Scientist: The target is a DUF4288 domain-containing protein from Gammaproteobacteria, possibly just one domain of it, and the binder is a nanobody.

Target: MLGLVKGNDQTIGFVYYCLLCGVINMDEVNRWAEKVIGENEVSDLPDYIFDLIDFKGEVTELRRLIGLFPSWECTKAQDRAVCGIAVKRGEKLSQDDVSFNEEQALEALKKHPEIEKLFRETFPFIDL

Starting nanobody: QVQLQESGGGLVQAGGSLRLSCAASGNISGFLLSGWYRQAPGKEREFVASIYRFGRTNYADSVKGRFTISRDNAKNTVYLQMNSLKPEDTAVYYCAVDIGGRSSSEDEADYWGQGTQVTVSS

Here is the predicted structure of the unmutated complex.
């Protein structure tokens, strides 16, 4: 199960979530799409994956391109763990935008190894 | 169950300023992306500005240097400061938020406000 289509969208949902959080950037979405194409039969992939290789538009245009509403569900603790990945990648948490600090985000990541595992499996080209 | 309410629109002369507010209410756990869009009569809705969870912002080329998006998480409110307004900025302005795909919307964002009219006279 690739998780790339309506009704089974966990993979694109996680990618989108990471993009919205700022954990990854659009270039890394492009590289992820290349990985997906390299690992799968073309006939198994939704059309939007091929458009993502060189997509340079705004995030809001991305939802329109995908043509489905991707979702990835997580607990509040797992969400904080994703923010911990952002911290490890050098993002500063804006004190105006989150209710926790960088140390708390990193601690959440340590407590949720399933989040780090999912991130590394999804983006193996990123050194975490 | 998120409700968005825009305010601050109105009639203003070219060169003037307006500040739009978008207050969010309901059962929310946090926004990942907040933004402003606008739609002029007979045109498609277009992106204006967005602010990511960690404070990074993006702007449409047509508004860069004139508009500023900001957010107050304690109030669950997003702002759009619009300076040096031009007649081409005339549109209905919509607030939108994305919480990571938790709505049934297949649109550019999970939730949308009802819009506030901005009219810039020459």
């Amino acid at each position: 199960m690739l998780g790339l289509v309506k009704g089974n969208d966990q993979t694109i949902g996680f990618v989108y979530y990471c993009l919205l959080c700022g954990v990854i950037n659009m270039d890394e979405v492009n590289r992820w799409a290349e990985k997906v194409i390299g690992e799968n039969e073309v006939s198994d992939l939704p059309d939007y994956i091929f458009d993502l290789i060189d997509f340079k538009g705004e995030v809001t245009e991305l939802r329109r391109l995908i043509g489905l509403f991707p979702s990835w569900e997580c607990t509040k603790a797992q969400d904080r763990a994703v923010c911990g990945i952002a911290v490890k990648r050098g993002e500063k948490l804006s004190q105006d935008d989150v209710s926790f600090n960088e140390e708390q985000a990193l601690e959440a990541l340590k407590k949720h190894p399933e989040i780090e595992k999912l991130f590394r499996e999804t983006f193996p080209f990123i050194d975490l | 169950q998120v409700q968005l309410q825009e305010s601050g629109g109105g009639l203003v002369q070219a060169g003037g300023s307006l500040r739009l507010s978008c207050a969010a209410s309901g059962n929310i756990s946090g926004f990942l992306l907040s933004g402003w869009y606008r739609q002029a009569p007979g045109k498609e809705r277009e992106f204006v500005a967005s602010i990511y969870r960690f404070g990074r912002t993006n702007y449409a080329d047509s508004v860069k240097g004139r508009f500023t998006i900001s957010r107050d998480n304690a109030k669950n409110t997003v702002y759009l400061q619009m300076n040096s307004l031009k007649p081409e900025d005339t549109a209905v302005y919509y607030c939108a938020v994305d919480i990571g795909g938790r709505s049934s919307s297949e649109d550019e964002a999970d939730y949308w406000g009802q819009g506030t009219q901005v009219t810039v006279s020459s």

Where does it sit?

Colleague: Across several helices and nearby loops. Numbering sequentially, without an antibody scheme, binder L32, L33 and Y52 gather around target L20, while F54 lies among target C21, C83, A86, L93 and V98. Binder R53 pairs with target D79, and acidic CDR3 residues meet target R63 and R64. All structures and outcomes here are computed, not measured.

Scientist: Taking that as the parent, what would you expect R102→Y with D110→F to do to binding?

Colleague: Probably nothing; the parent stays. Position 102 goes from grazing the target to having no steady contact. F110 replaces a salt bridge to target R63 with packing against T60 and R63, perhaps an even trade.

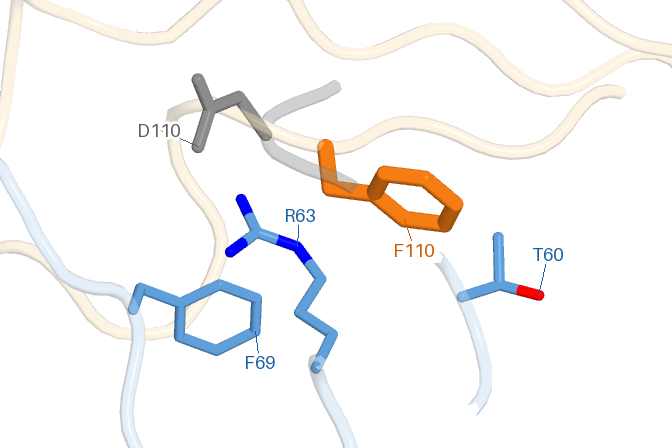
D110→F beside target T60, R63 and F69, with the old side chain gray, the new one orange and target residues blue. Only one of the repeated predictions is pictured each time, with dashes for its possible hydrogen bonds; the discussion ignores those that don't recur across predictions.

Scientist: If the L32→M, A109→E mutant were built, would it beat the parent?

Colleague: It is predicted to fall short. Binder L32 packs against target Y17, L20 and C21, and A109 brushes R63 and F69. The mutant has no reliable pose, so contacts cannot explain the decline.

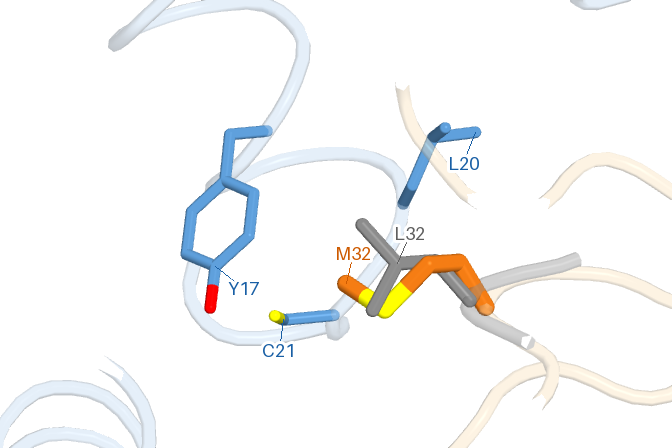
L32→M with target Y17, L20 and C21.

Scientist: Is G101→L a tighter or a looser binder?

Colleague: Neither, by prediction, so it is not kept. The glycine skims target F69, P70 and S71, whereas leucine reaches Y17. Binder D107 and E108 lose their links to target R63 and R64, which may cancel the gain.

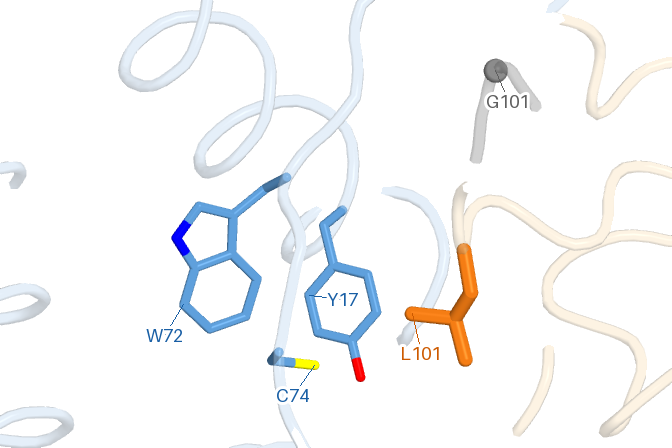
G101→L near target Y17, W72 and C74, with the old binder laid onto the new pose.

Scientist: Does F54→W with S105→A disrupt association?

Colleague: No, modelled association is about the same, and the parent stands. Tryptophan keeps the phenylalanine's hydrophobic partners, adds target V23 and V82, and makes a backbone hydrogen bond with S94. Position 105 loses only a glancing contact. The pocket seems to accept a larger ring, though binder D98 and D107 give up contacts elsewhere.

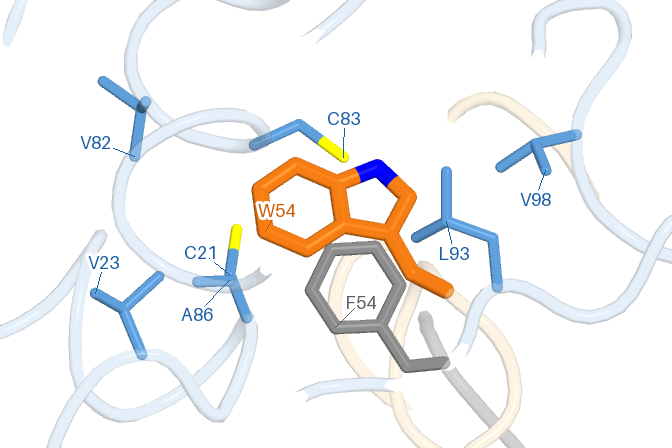
F54→W among target C21, V23, V82, C83, A86, L93 and V98.

Scientist: Does G55→A improve binding?

Colleague: No, predicted binding is on a par, so glycine stays. A faint contact with target D97 becomes a backbone hydrogen bond, while binder D107 loses its own to target R63.

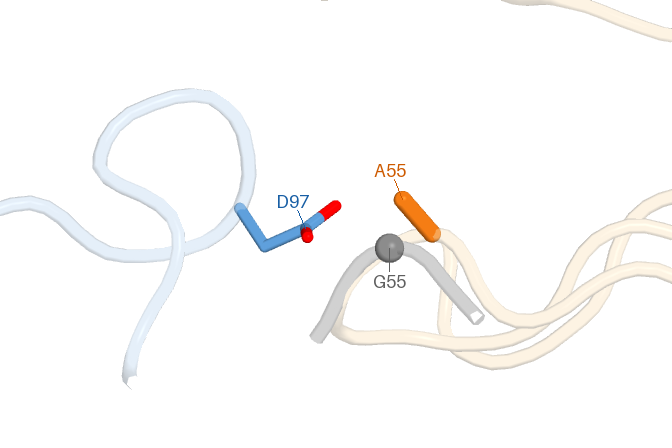
G55→A next to target D97.

Scientist: What would you expect from G101→R with S103→V?

Colleague: Probably stronger binding, and this becomes the parent. R101 rests on target S71, which the glycine only skimmed, and position 103 has no steady contact either way. Binder R102 now forms a salt bridge with target D9 and hydrogen bonds with S71 and the F69 backbone. The loop may settle differently, with this anchor outweighing contacts lost by binder Y52, D107 and E108. Neither mutation can be credited alone.

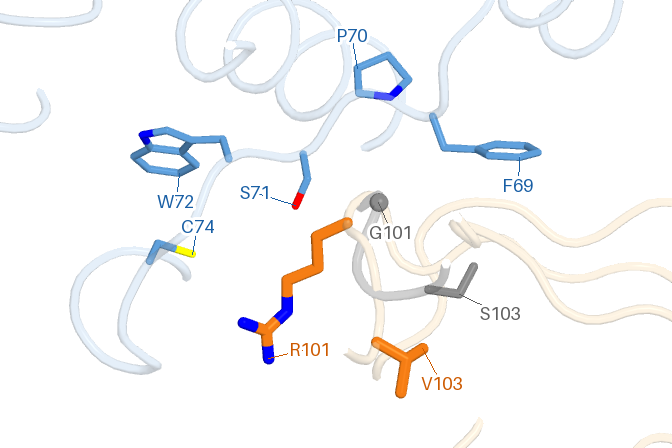
G101→R and S103→V near target F69, P70, S71, W72 and C74.

Scientist: Would an L33→K mutant beat this new parent?

Colleague: It is expected to fall far short. Leucine packs against target L20 and V59, while lysine finds no stable partner, even with target E58 nearby. A charge probably suits this hydrophobic patch poorly. Binder R102 also loses its bond to the target F69 backbone.

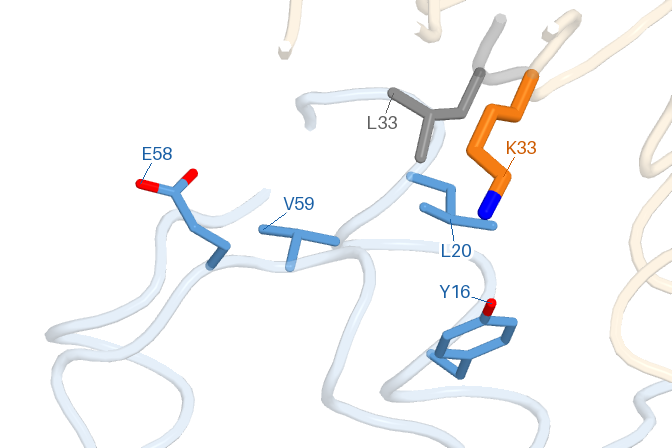
L33→K with target Y16, L20, E58 and V59.

Scientist: Is F54→Y tighter or looser?

Colleague: Looser, in the prediction. The ring still meets target C21, C83 and L93 but exchanges A86 for V98, and binder D98 stops packing on target Y16. The added hydroxyl finds no hydrogen bond, which may be costly in a nonpolar pocket.

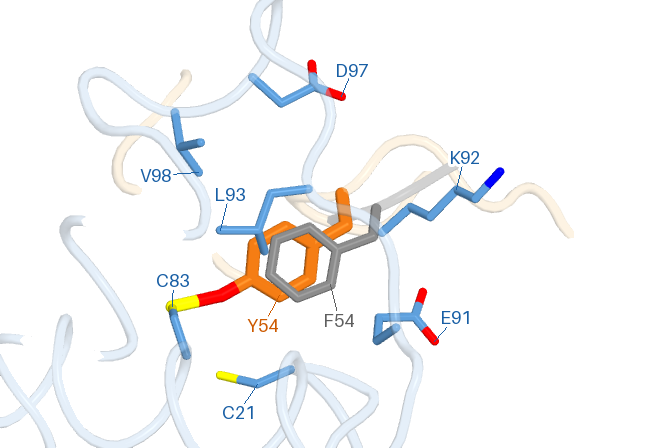
F54→Y among target C21, C83, E91, K92, L93, D97 and V98.

Scientist: Does R102→F disrupt association?

Colleague: Yes, the predicted disruption is severe. No dependable pose emerges, so the new contacts are unknown, but phenylalanine cannot replace arginine's salt bridge to target D9. The earlier tyrosine was presumably tolerated because R102 had not yet formed that anchor.

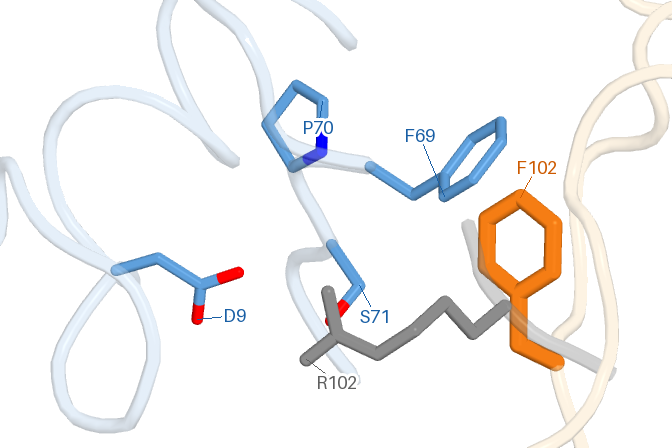
R102→F with target D9, F69, P70 and S71.

Scientist: Does S29→H with R101→S improve binding?

Colleague: No, computed binding declines sharply. Position 29 has no steady contact before or after. S101 keeps target S71 and adds packing and a hydrogen bond with W72, yet binder R102 loses its hydrogen bonds to target F69 and S71. A local gain may come at a neighbor's expense, though H29 could share the blame.

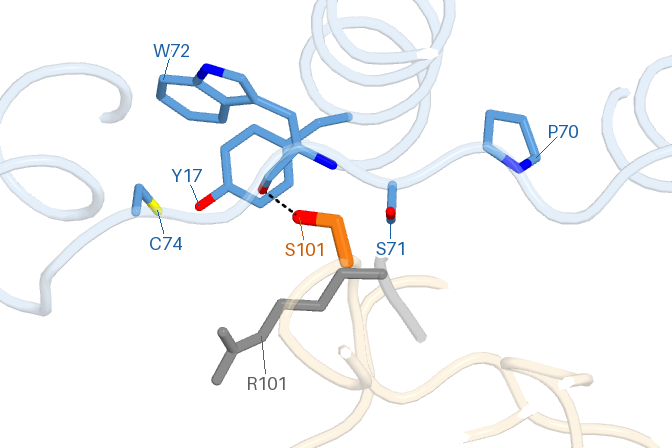
R101→S near target Y17, P70, S71, W72 and C74.

Scientist: What should L33→Y do to binding?

Colleague: Probably strengthen it, so it is carried forward. Tyrosine retains leucine's packing on target L20 and V59 and adds a hydrogen bond to E58. Binder S50 also bonds to E58, Y52 regains target V59, and R53 makes a backbone bond with target L20. A ring with a polar tip seems suited to a hydrophobic patch bordered by an acid.

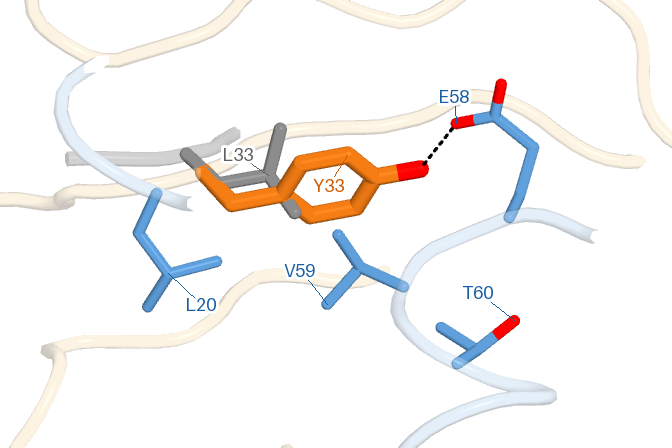
L33→Y with target L20, E58, V59 and T60.

Scientist: Would a mutant with F54→L and R102→I beat the Y33 parent?

Colleague: Probably not; it would fall short. L54 keeps the phenylalanine's contacts with target C21, C83 and L93, but I102 loses the arginine's hold on D9, F69 and S71. That makes position 102 the likelier cause, although the mutations are not separated.

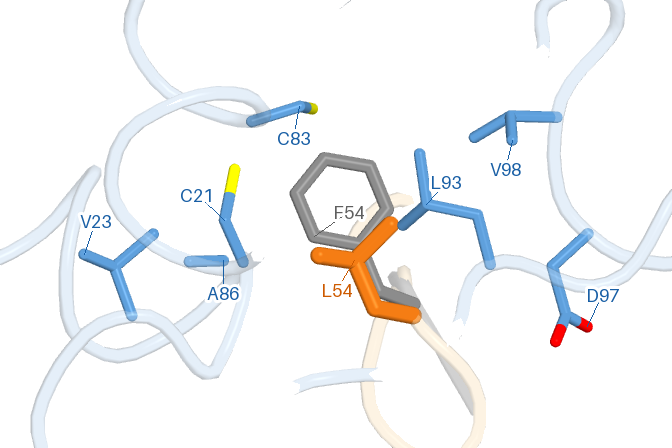
F54→L among target C21, V23, C83, A86, L93, D97 and V98.

Scientist: Is Y33→L with A109→L tighter or looser?

Colleague: Much looser, as modelled. L33 still packs on target L20 and V59, but the hydrogen bond to E58 goes, as does binder R53's backbone bond with L20. Position 109 touches target F69 either way. Undoing the tyrosine probably hurts, and the bulkier L109 may contribute.

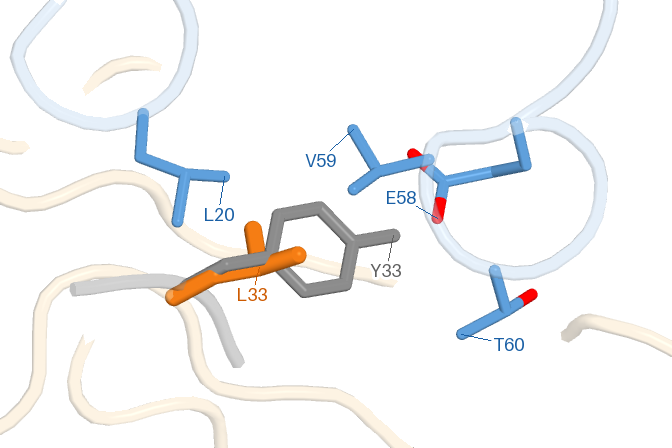
Y33→L with target L20, E58, V59 and T60.

Scientist: Does F54→T with R101→N disrupt association?

Colleague: Yes, heavily, according to the prediction. Threonine gains hydrogen bonds to the backbone of target C21 and S94 but no longer reaches C83. Position 101 loses its light touch on the target, and binder R102 loses its bridge to target D9. An underfilled pocket and a loosened loop could both matter.

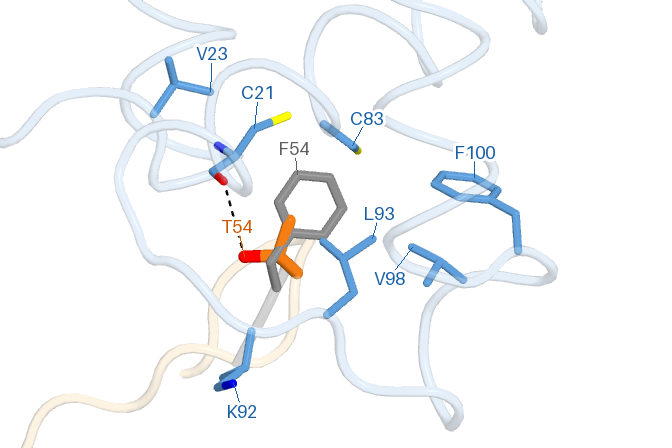
F54→T among target C21, V23, C83, K92, L93, V98 and F100.

Scientist: Does Y33→N improve binding?

Colleague: No, predicted binding declines. Asparagine keeps target L20 but loses V59 and E58, and binder Y37 and W112 lose contacts with target T60. It can form hydrogen bonds, but seems too short to span the patch and reach the acid.

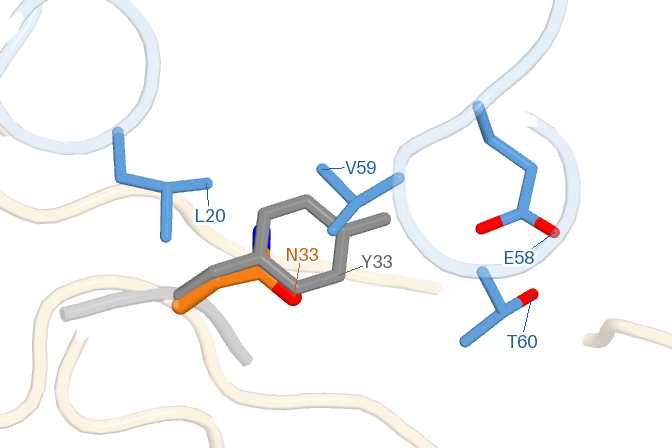
Y33→N with target L20, E58, V59 and T60.

Scientist: What would you expect Y33→W to do?

Colleague: Probably strengthen binding, making it the parent. Tryptophan preserves the packing on target L20 and V59 and the hydrogen bond to E58, and extends onto T60. Binder Y37 also picks up target E61, and R53 packs against target D97. The broader ring plausibly covers more surface while still supplying a hydrogen bond donor.

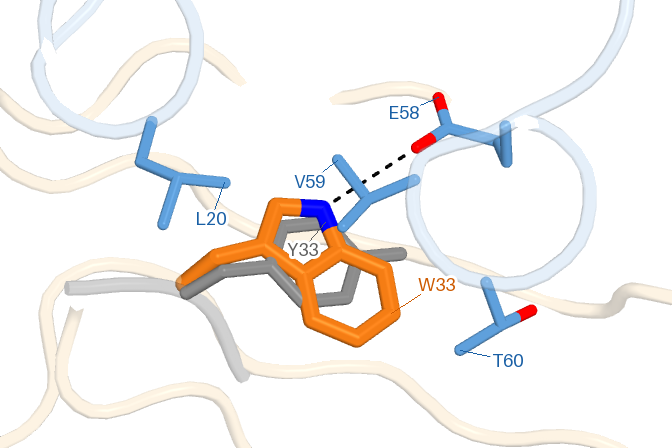
Y33→W with target L20, E58, V59 and T60.

Scientist: Would an R53→S mutant beat the W33 parent?

Colleague: No, it is predicted to fall well short. Serine keeps the backbone bond with target L20 and the packing on C21, but loses arginine's salt bridges to D79 and D97. That points to the long, positively charged side chain as the important part.

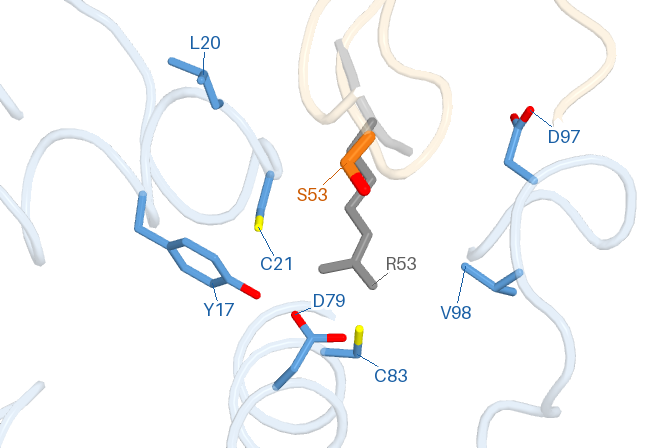
R53→S with target Y17, L20, C21, D79, C83, D97 and V98.

Scientist: Which design is best overall?

Colleague: The one carrying L33→W, G101→R and S103→V. It is predicted to bind far better than the start, with a confidently modelled interface.

Final nanobody: QVQLQESGGGLVQAGGSLRLSCAASGNISGFLWSGWYRQAPGKEREFVASIYRFGRTNYADSVKGRFTISRDNAKNTVYLQMNSLKPEDTAVYYCAVDIGRRVSSEDEADYWGQGTQVTVSS

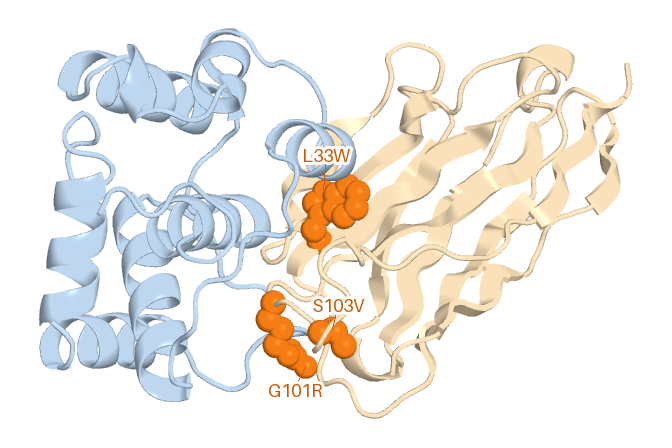
The final complex, with the target pale blue, the binder pale orange and side chains that differ from the start as orange spheres.

Scientist: So what does this target want from a binder?

Colleague: The predictions favor a large aromatic hydrogen bond donor at binder position 33, tryptophan above tyrosine, covering target L20 and V59 and reaching E58. Binder L32 and Y52 flank that patch, while S50, Y52 and N58 also bond to target E58. At binder position 54 they favor phenylalanine in the pocket of target C21, C83, A86 and L93, with tryptophan apparently tolerated.

They also favor arginine at binder 53, facing target D79 and D97, and at 102, facing target D9. R101 and V103 are best kept together, since that anchor appears with them.

They weigh against lysine or asparagine at binder 33, tyrosine at 54, serine at 53 and hydrophobic replacements for an anchored R102. An added contact is not enough in itself, as several mutants gain one and lose others nearby.